# A nanobody interface with a NifU-like protein from Desulfomicrobium

## The starting design and its pose

The starting design was a 113-residue nanobody (VHH), modelled in complex with a NifU-like N-terminal domain-containing protein from Desulfomicrobium. Every structure and binding outcome described here was computed rather than measured.

Target sequence: MSLSLEDLELRAFDPPHLGMPGWACQAGRWEDCGRFVEIFVAVRDGRIIDVGFLTNIPGDGLVCASAYCDEVLQKTVEEAQALREQDILALFPSPKREDAALQDILRICVDAGVRSITACSPEP

Starting nanobody: QVQLQESGGGLVQPGGSLRLSCAASGTGSLPLFAGWYRQAPGKERELVASIMVEDQTRYAESVEGRFTISRDNVKNTLYLQMNSLKPEDTAMYYCRDYIRNSWGQGTQVTVSS

Residues are numbered sequentially along each chain, not by an antibody scheme, and belong to the nanobody unless assigned to the target.

The nanobody used all its complementarity-determining regions (CDRs) and part of its framework. In CDR1, F33 lay against the target's strand residues F36, L54 and T55. In CDR2, V53 and Q56 met target loop residue N56, while R58 reached the target's helical residues A12, F13 and L62. Framework residues L47 and A60 also rested on target F13, with L47 extending to target D14. In CDR3, R96 and Y98 engaged the target loop running from L18 to M20.

Each candidate was made from the best design available at that point, called the parent, and was compared with it.

## CDR1 and CDR2 at the target's helices, strands and N56 loop

The first candidate carried R58→L and came out behind the parent in the prediction. Arginine had donated a hydrogen bond to the backbone of target A12 while lying against target F13 and L62. Leucine offered a hydrophobic surface but no side-chain donor, which may explain the loss. The variant could not be placed reliably on the target, so its own contacts were unknown.

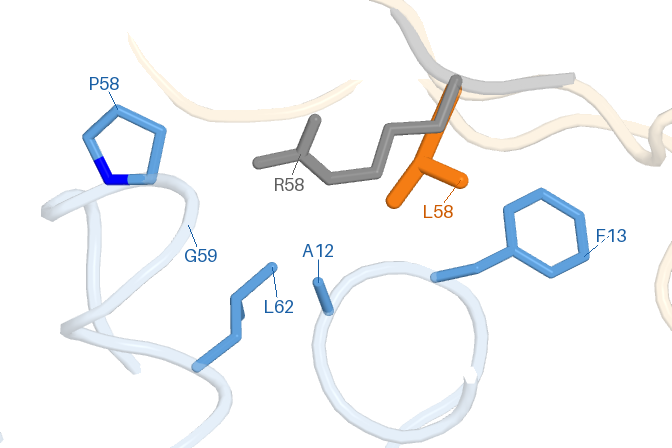
R58→L overlaid on the parent's pose near target A12, F13 and L62, with the old side chain in gray, the new one in orange and target residues in blue. In every panel, a dashed line is a polar contact in that particular model; only those that persist from model to model count as bonds in the text.

The mutation F33→L was computed to be unfavorable. The phenylalanine ring had covered target F36, L54 and T55, and no dependable pose emerged with leucine. Hydrophobicity alone was apparently insufficient, perhaps because a broad, flat ring covers this strand surface better than a smaller branched chain.

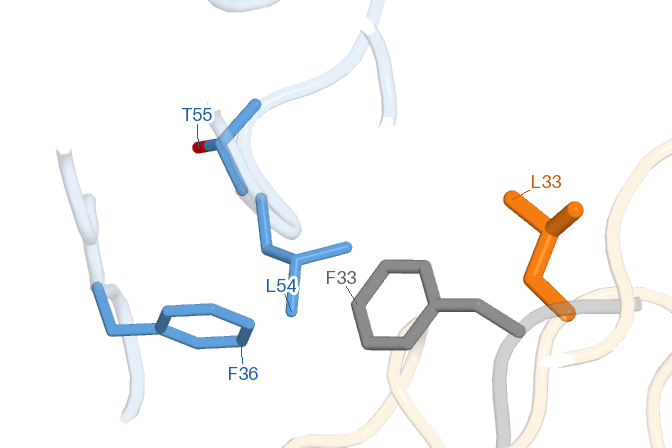
F33→L beside target F36, L54 and T55.

A candidate combining F33→P with Y59→I was expected to be a weaker binder. Proline removed the ring from the target's strands and constrained the CDR1 backbone, while isoleucine replaced a tyrosine that only grazed target F13. The resulting pose was uncertain, and either mutation could have been responsible.

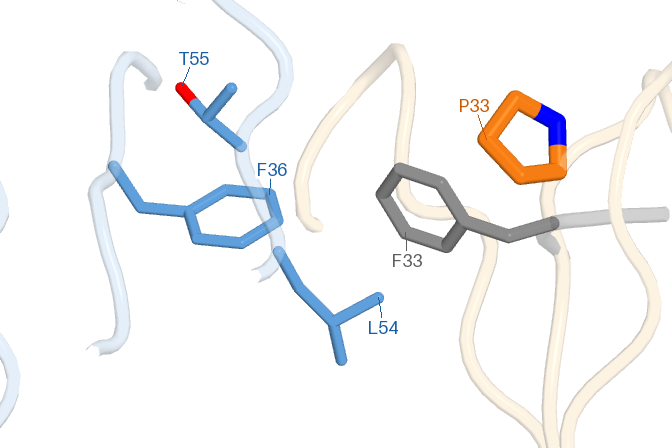
F33→P with target F36, L54 and T55.

With V53→H, the design fell behind in the prediction. Valine had sat against target N56, whereas the histidine variant had no well-defined placement. A larger, polar ring may have fitted poorly where a compact aliphatic side chain had met the loop.

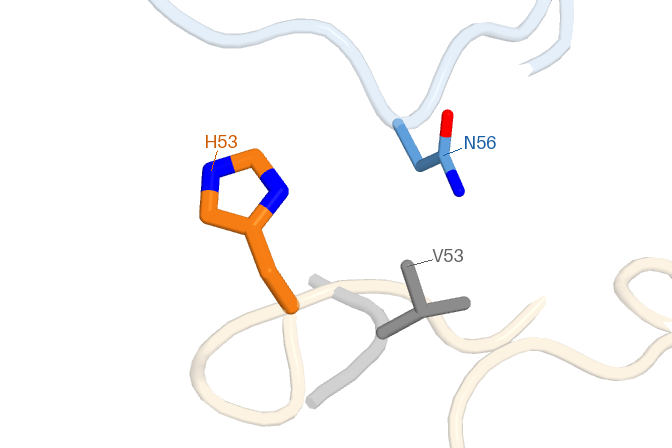
V53→H next to target N56.

Y59→G, tested alone, was computed to be unfavorable. The tyrosine's marginal contact with target F13 did little to explain this, and the variant gave no trustworthy pose. One possibility is that glycine loosened the nanobody backbone between R58 and A60, both of which rested on target F13.

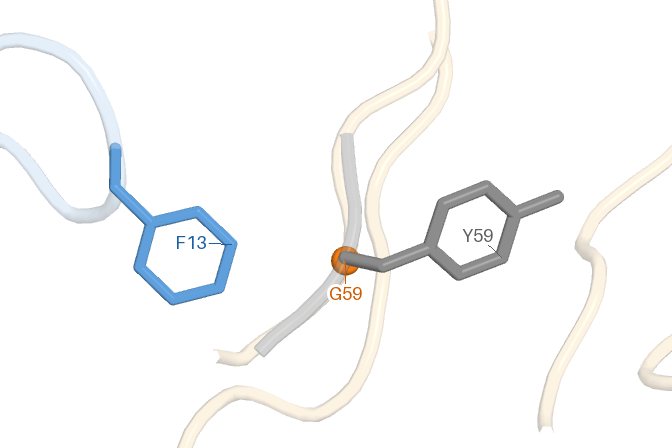
Y59→G near target F13.

## CDR2 and the base of CDR3

The pair V53→M and R96→G came out behind in the prediction. Methionine put a longer, more flexible chain where valine had met target N56, and glycine removed the side chain that had hydrogen-bonded to the backbone of target L18. No reliable complex was obtained, and the effects of the mutations could not be separated.

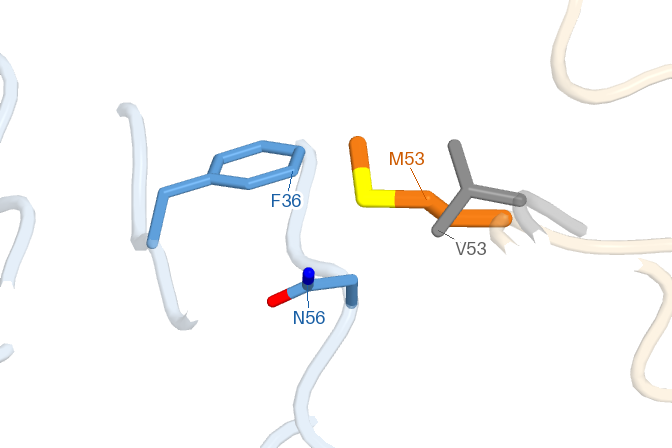
V53→M superimposed on the parent's pose, with target F36 and N56.

R58→T gave a candidate expected to bind more weakly than the parent. Its placement was unresolved. Threonine can donate a hydrogen bond, but it was probably too short to reach the backbone of target A12 or to cover target F13 as arginine had.

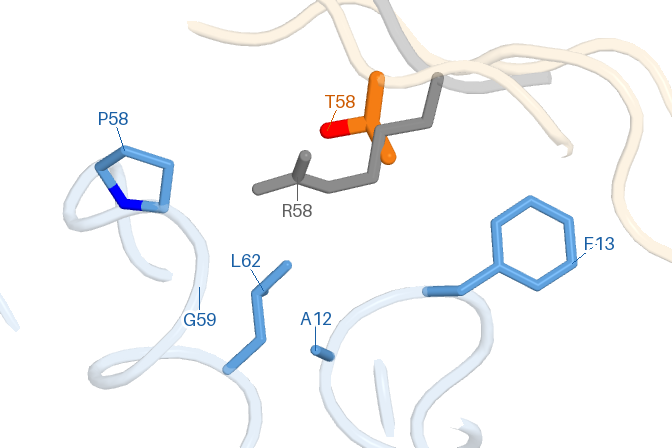
R58→T among target A12, F13, P58, G59 and L62.

The prediction for R96→F was unfavorable. Phenylalanine could not reproduce the side-chain hydrogen bond to the backbone of target L18, and no convincing pose was found. Losing that bond, or fitting a rigid nonpolar ring at the base of CDR3, may have been costly.

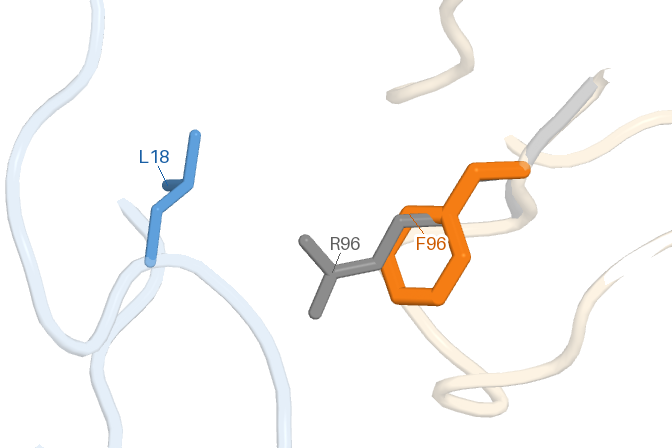
R96→F laid over the parent's pose beside target L18.

The candidate bearing R58→Y trailed the parent in the prediction. Tyrosine had both a donor and a surface for packing, yet the variant did not settle into a clear pose. Its rigid ring may have been unable to aim the hydroxyl at the backbone of target A12 while fitting beside target F13.

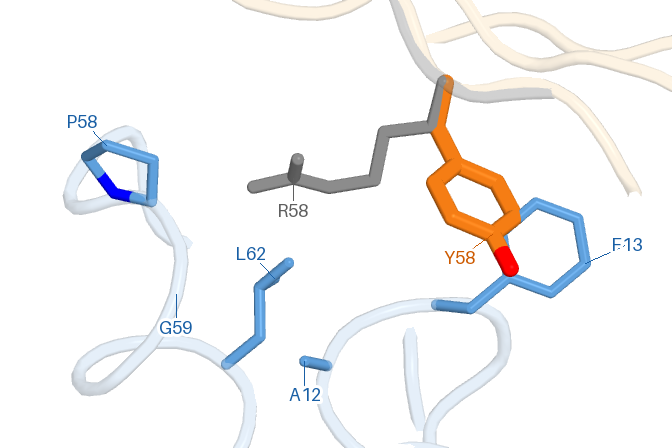
R58→Y superimposed on the parent's pose, with target A12, F13 and L62.

## CDR3 along the target loop around L18 and M20

Y98→D was expected to weaken binding. Tyrosine had lain over target L18 and G19, with its backbone hydrogen-bonded to that of target M20. Aspartate could in principle keep the backbone bond, but a short, charged side chain was probably a poor partner for this nonpolar patch. Its own contacts could not be established.

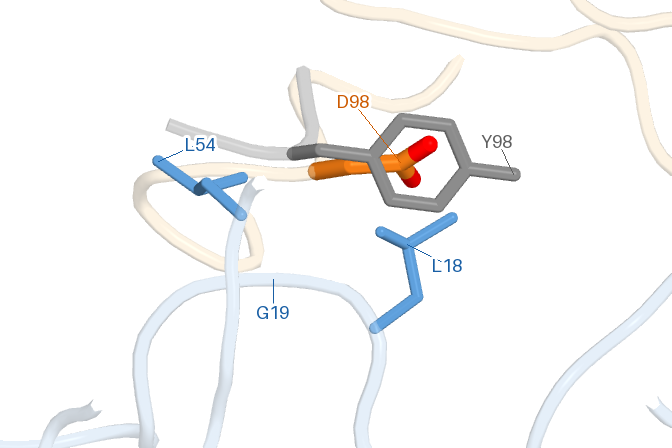
Y98→D overlaid on the parent's pose near target L18, G19 and L54.

The mutation R96→V came out behind in the prediction, with no dependable pose. Like glycine and phenylalanine, valine lacked a side-chain donor for the backbone of target L18. Losses with both small and large nonpolar residues suggested that arginine's polarity or charge mattered in this parent.

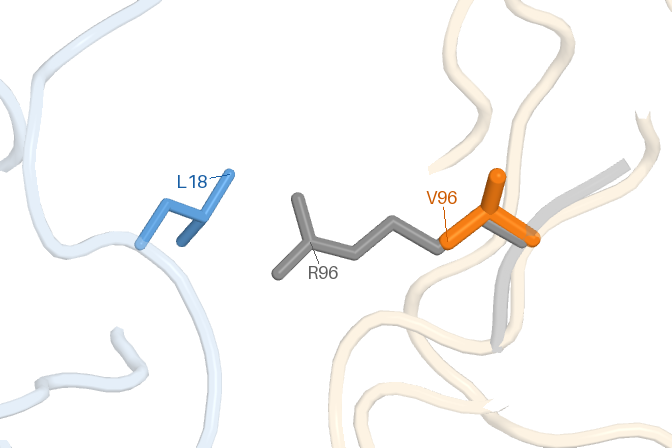
R96→V placed on the parent's pose next to target L18.

N101→D was computed to be unfavorable. Asparagine had only brushed target M20, P21 and G22, and the variant's position was uncertain, so contacts offered no clear explanation. Aspartate has nearly the same shape, which pointed tentatively to the added negative charge or the lost amide donor.

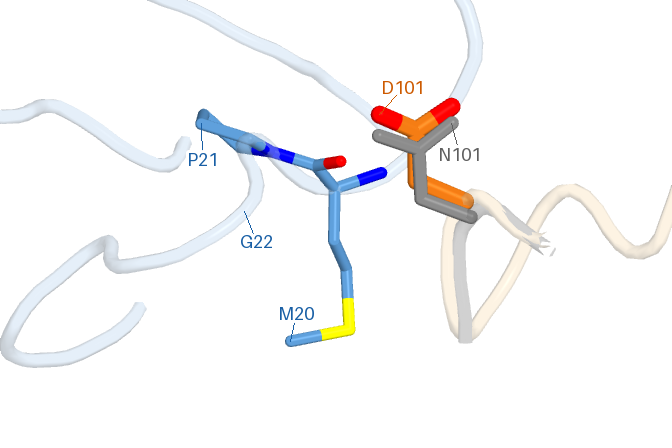
N101→D with target M20, P21 and G22.

With Y98→K, the nanobody was expected to be a weaker binder. Lysine replaced the ring that had covered target L18 and G19 with a flexible, charged chain, and no reliable placement followed. Since both charges had fared poorly here, loss of the aromatic surface was a plausible common cause.

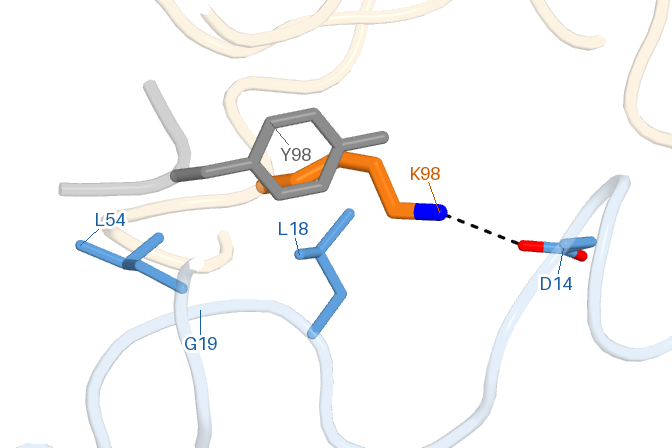
Y98→K beside target D14, L18, G19 and L54.

A candidate with Y98→L and I99→Y came out behind in the prediction. It removed the ring from target L18 and G19 and added one at a position that had been only in loose contact with target M20 and L54. The complex was poorly defined, and the loss could have reflected the missing ring, the added bulk or both.

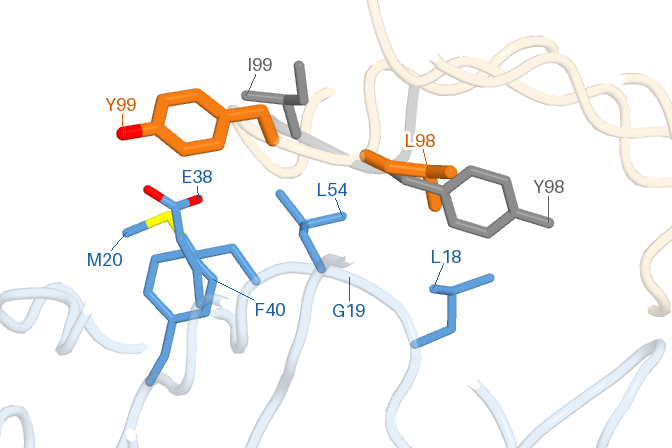
Y98→L and I99→Y with target L18, G19, M20, E38, F40 and L54.

I99→V was computed to be favorable, and this candidate became the parent. Valine, like isoleucine, made only glancing contact with target M20 and L54, so the contacts did not account for the gain. A smaller side chain with the same β-branching may have let CDR3 sit more comfortably along the loop.

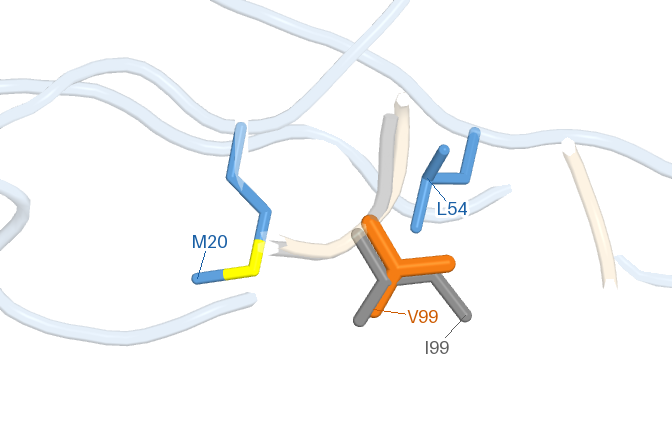
I99→V near target M20 and L54.

## CDR1, CDR2 and the edge of the interface

Added to the V99 parent, P31→L came out ahead in the prediction and was carried forward. Neither proline nor leucine touched the target consistently. The benefit was therefore presumably indirect, perhaps because removing proline's backbone constraint changed how CDR1 presented F33.

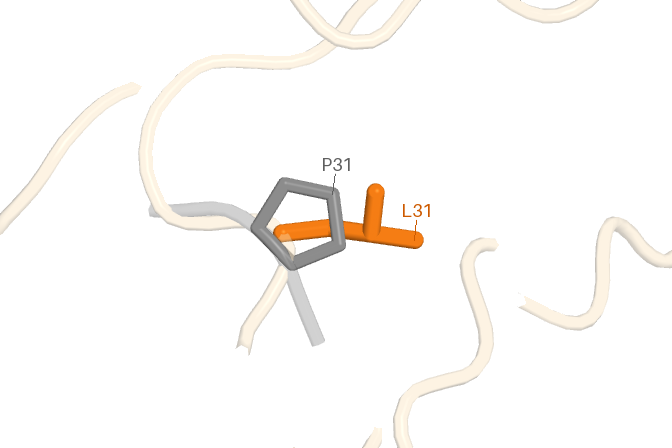
P31→L in CDR1, with no target residue close enough to be drawn.

The combination of F33→Y and V53→I was expected to be a much stronger binder, and both mutations entered the parent. Y33 stayed against target L54 and T55 and gained a hydrogen bond to the backbone of target T55, although it no longer lay against target F36. I53 kept the contact with target N56. Elsewhere, framework residue Y37 came to rest on target D14, and M52 on target N56 and P58.

Both mutations extended a side chain while preserving its character. Tyrosine kept the ring that leucine and proline had lacked and added a hydroxyl, while isoleucine kept the β-branching absent from histidine and methionine. This may have allowed a closer fit across the interface, but neither mutation was tested alone, so the large gain belonged to the pair.

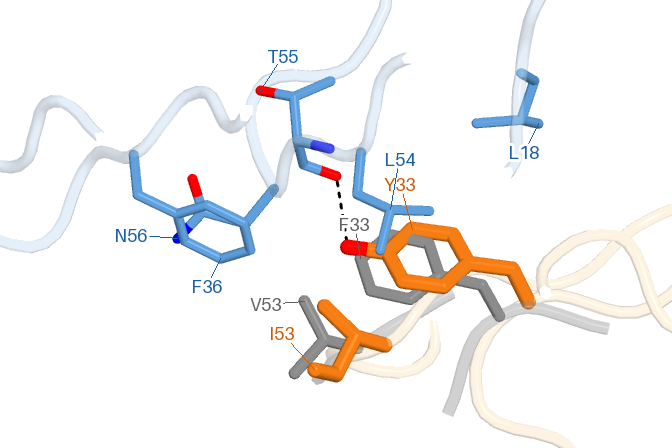
F33→Y and V53→I with target L18, F36, L54, T55 and N56.

A candidate carrying L30→S, Q56→Y and R58→Q came out ahead in the prediction and was retained. Position 30 had no persistent target contact before or after. Y56 gave up glutamine's hydrogen bond to the backbone of target N56 and lay against target P58, a common pairing of aromatic and proline rings. In this parent, R58 had hydrogen-bonded to the backbone of target F13. Q58 bonded to that of target A12 instead, staying against target F13 but leaving target L62. Elsewhere, Y33 gained contact with target L18 and R100 with target M20, while M52 moved off target N56 and P58.

Unlike leucine, threonine or tyrosine, glutamine shared arginine's combination of a flexible chain and a terminal donor, which may be why it was accommodated at position 58. Whether it contributed to the gain or was offset by the accompanying mutations remained unknown.

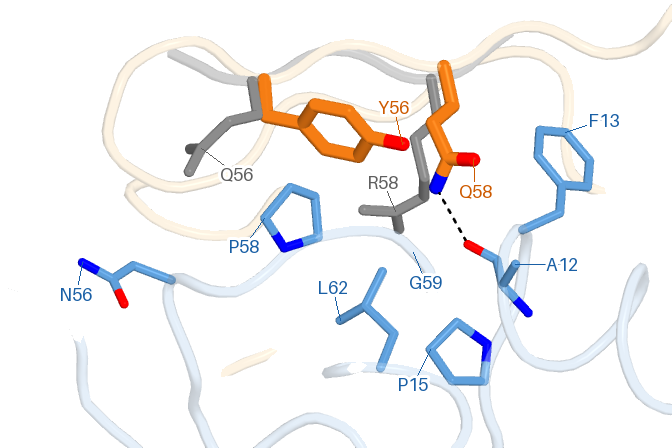
R58→Q and Q56→Y with target A12, F13, N56, P58 and L62.

## The whole interface

The best design carried L30→S, P31→L, F33→Y, V53→I, Q56→Y, R58→Q and I99→V. It came out far ahead of the starting design in the prediction, and its interface was modelled with confidence.

Final nanobody: QVQLQESGGGLVQPGGSLRLSCAASGTGSSLLYAGWYRQAPGKERELVASIMIEDYTQYAESVEGRFTISRDNVKNTLYLQMNSLKPEDTAMYYCRDYVRNSWGQGTQVTVSS

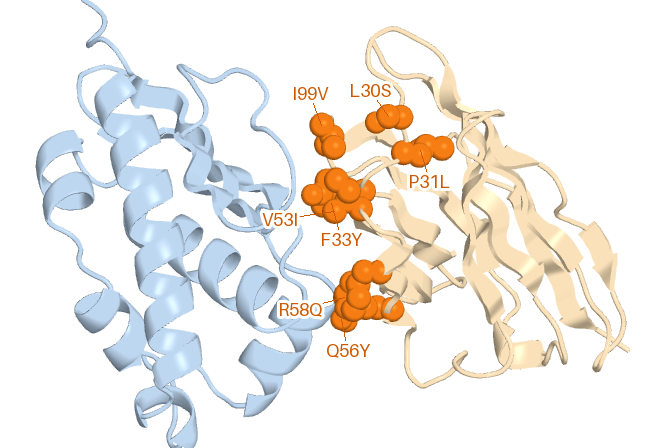
The final complex, with the target in pale blue, the nanobody in pale orange and side chains that differ from the start as orange spheres.

In this complex, Y37 hydrogen-bonded to target D14 and E54 to target N56, while M52 lay against target L62 and I53 reached target F36. The backbone hydrogen bond to target M20 came from V99 instead of Y98. The starting bond between R96 and target L18 was no longer among the contacts.

## What the predictions favored

On the target's strands, the predictions favored an aromatic residue at position 33, with tyrosine covering target L18, L54 and T55 and bonding to the backbone of the last. Alongside it they favored a β-branched aliphatic residue at 53, against target F36 and N56. At target A12 and F13, they favored a flexible donor at 58, either arginine or glutamine, supported by framework residues L47 and A60. Tyrosine at 56 could cover target P58, although its individual value was not isolated. Along the target loop from L18 to M20, the preferred arrangement kept Y98 and placed a compact valine at 99. Away from direct contact, leucine was preferred to proline at 31.

The predictions argued against removing the ring at 33, introducing histidine at 53, using leucine, threonine or tyrosine at 58, making 96 nonpolar or charging 98. Glycine at 59 and aspartate at 101 were also disfavored, so sparse contact with the target did not mean that a position could be changed freely.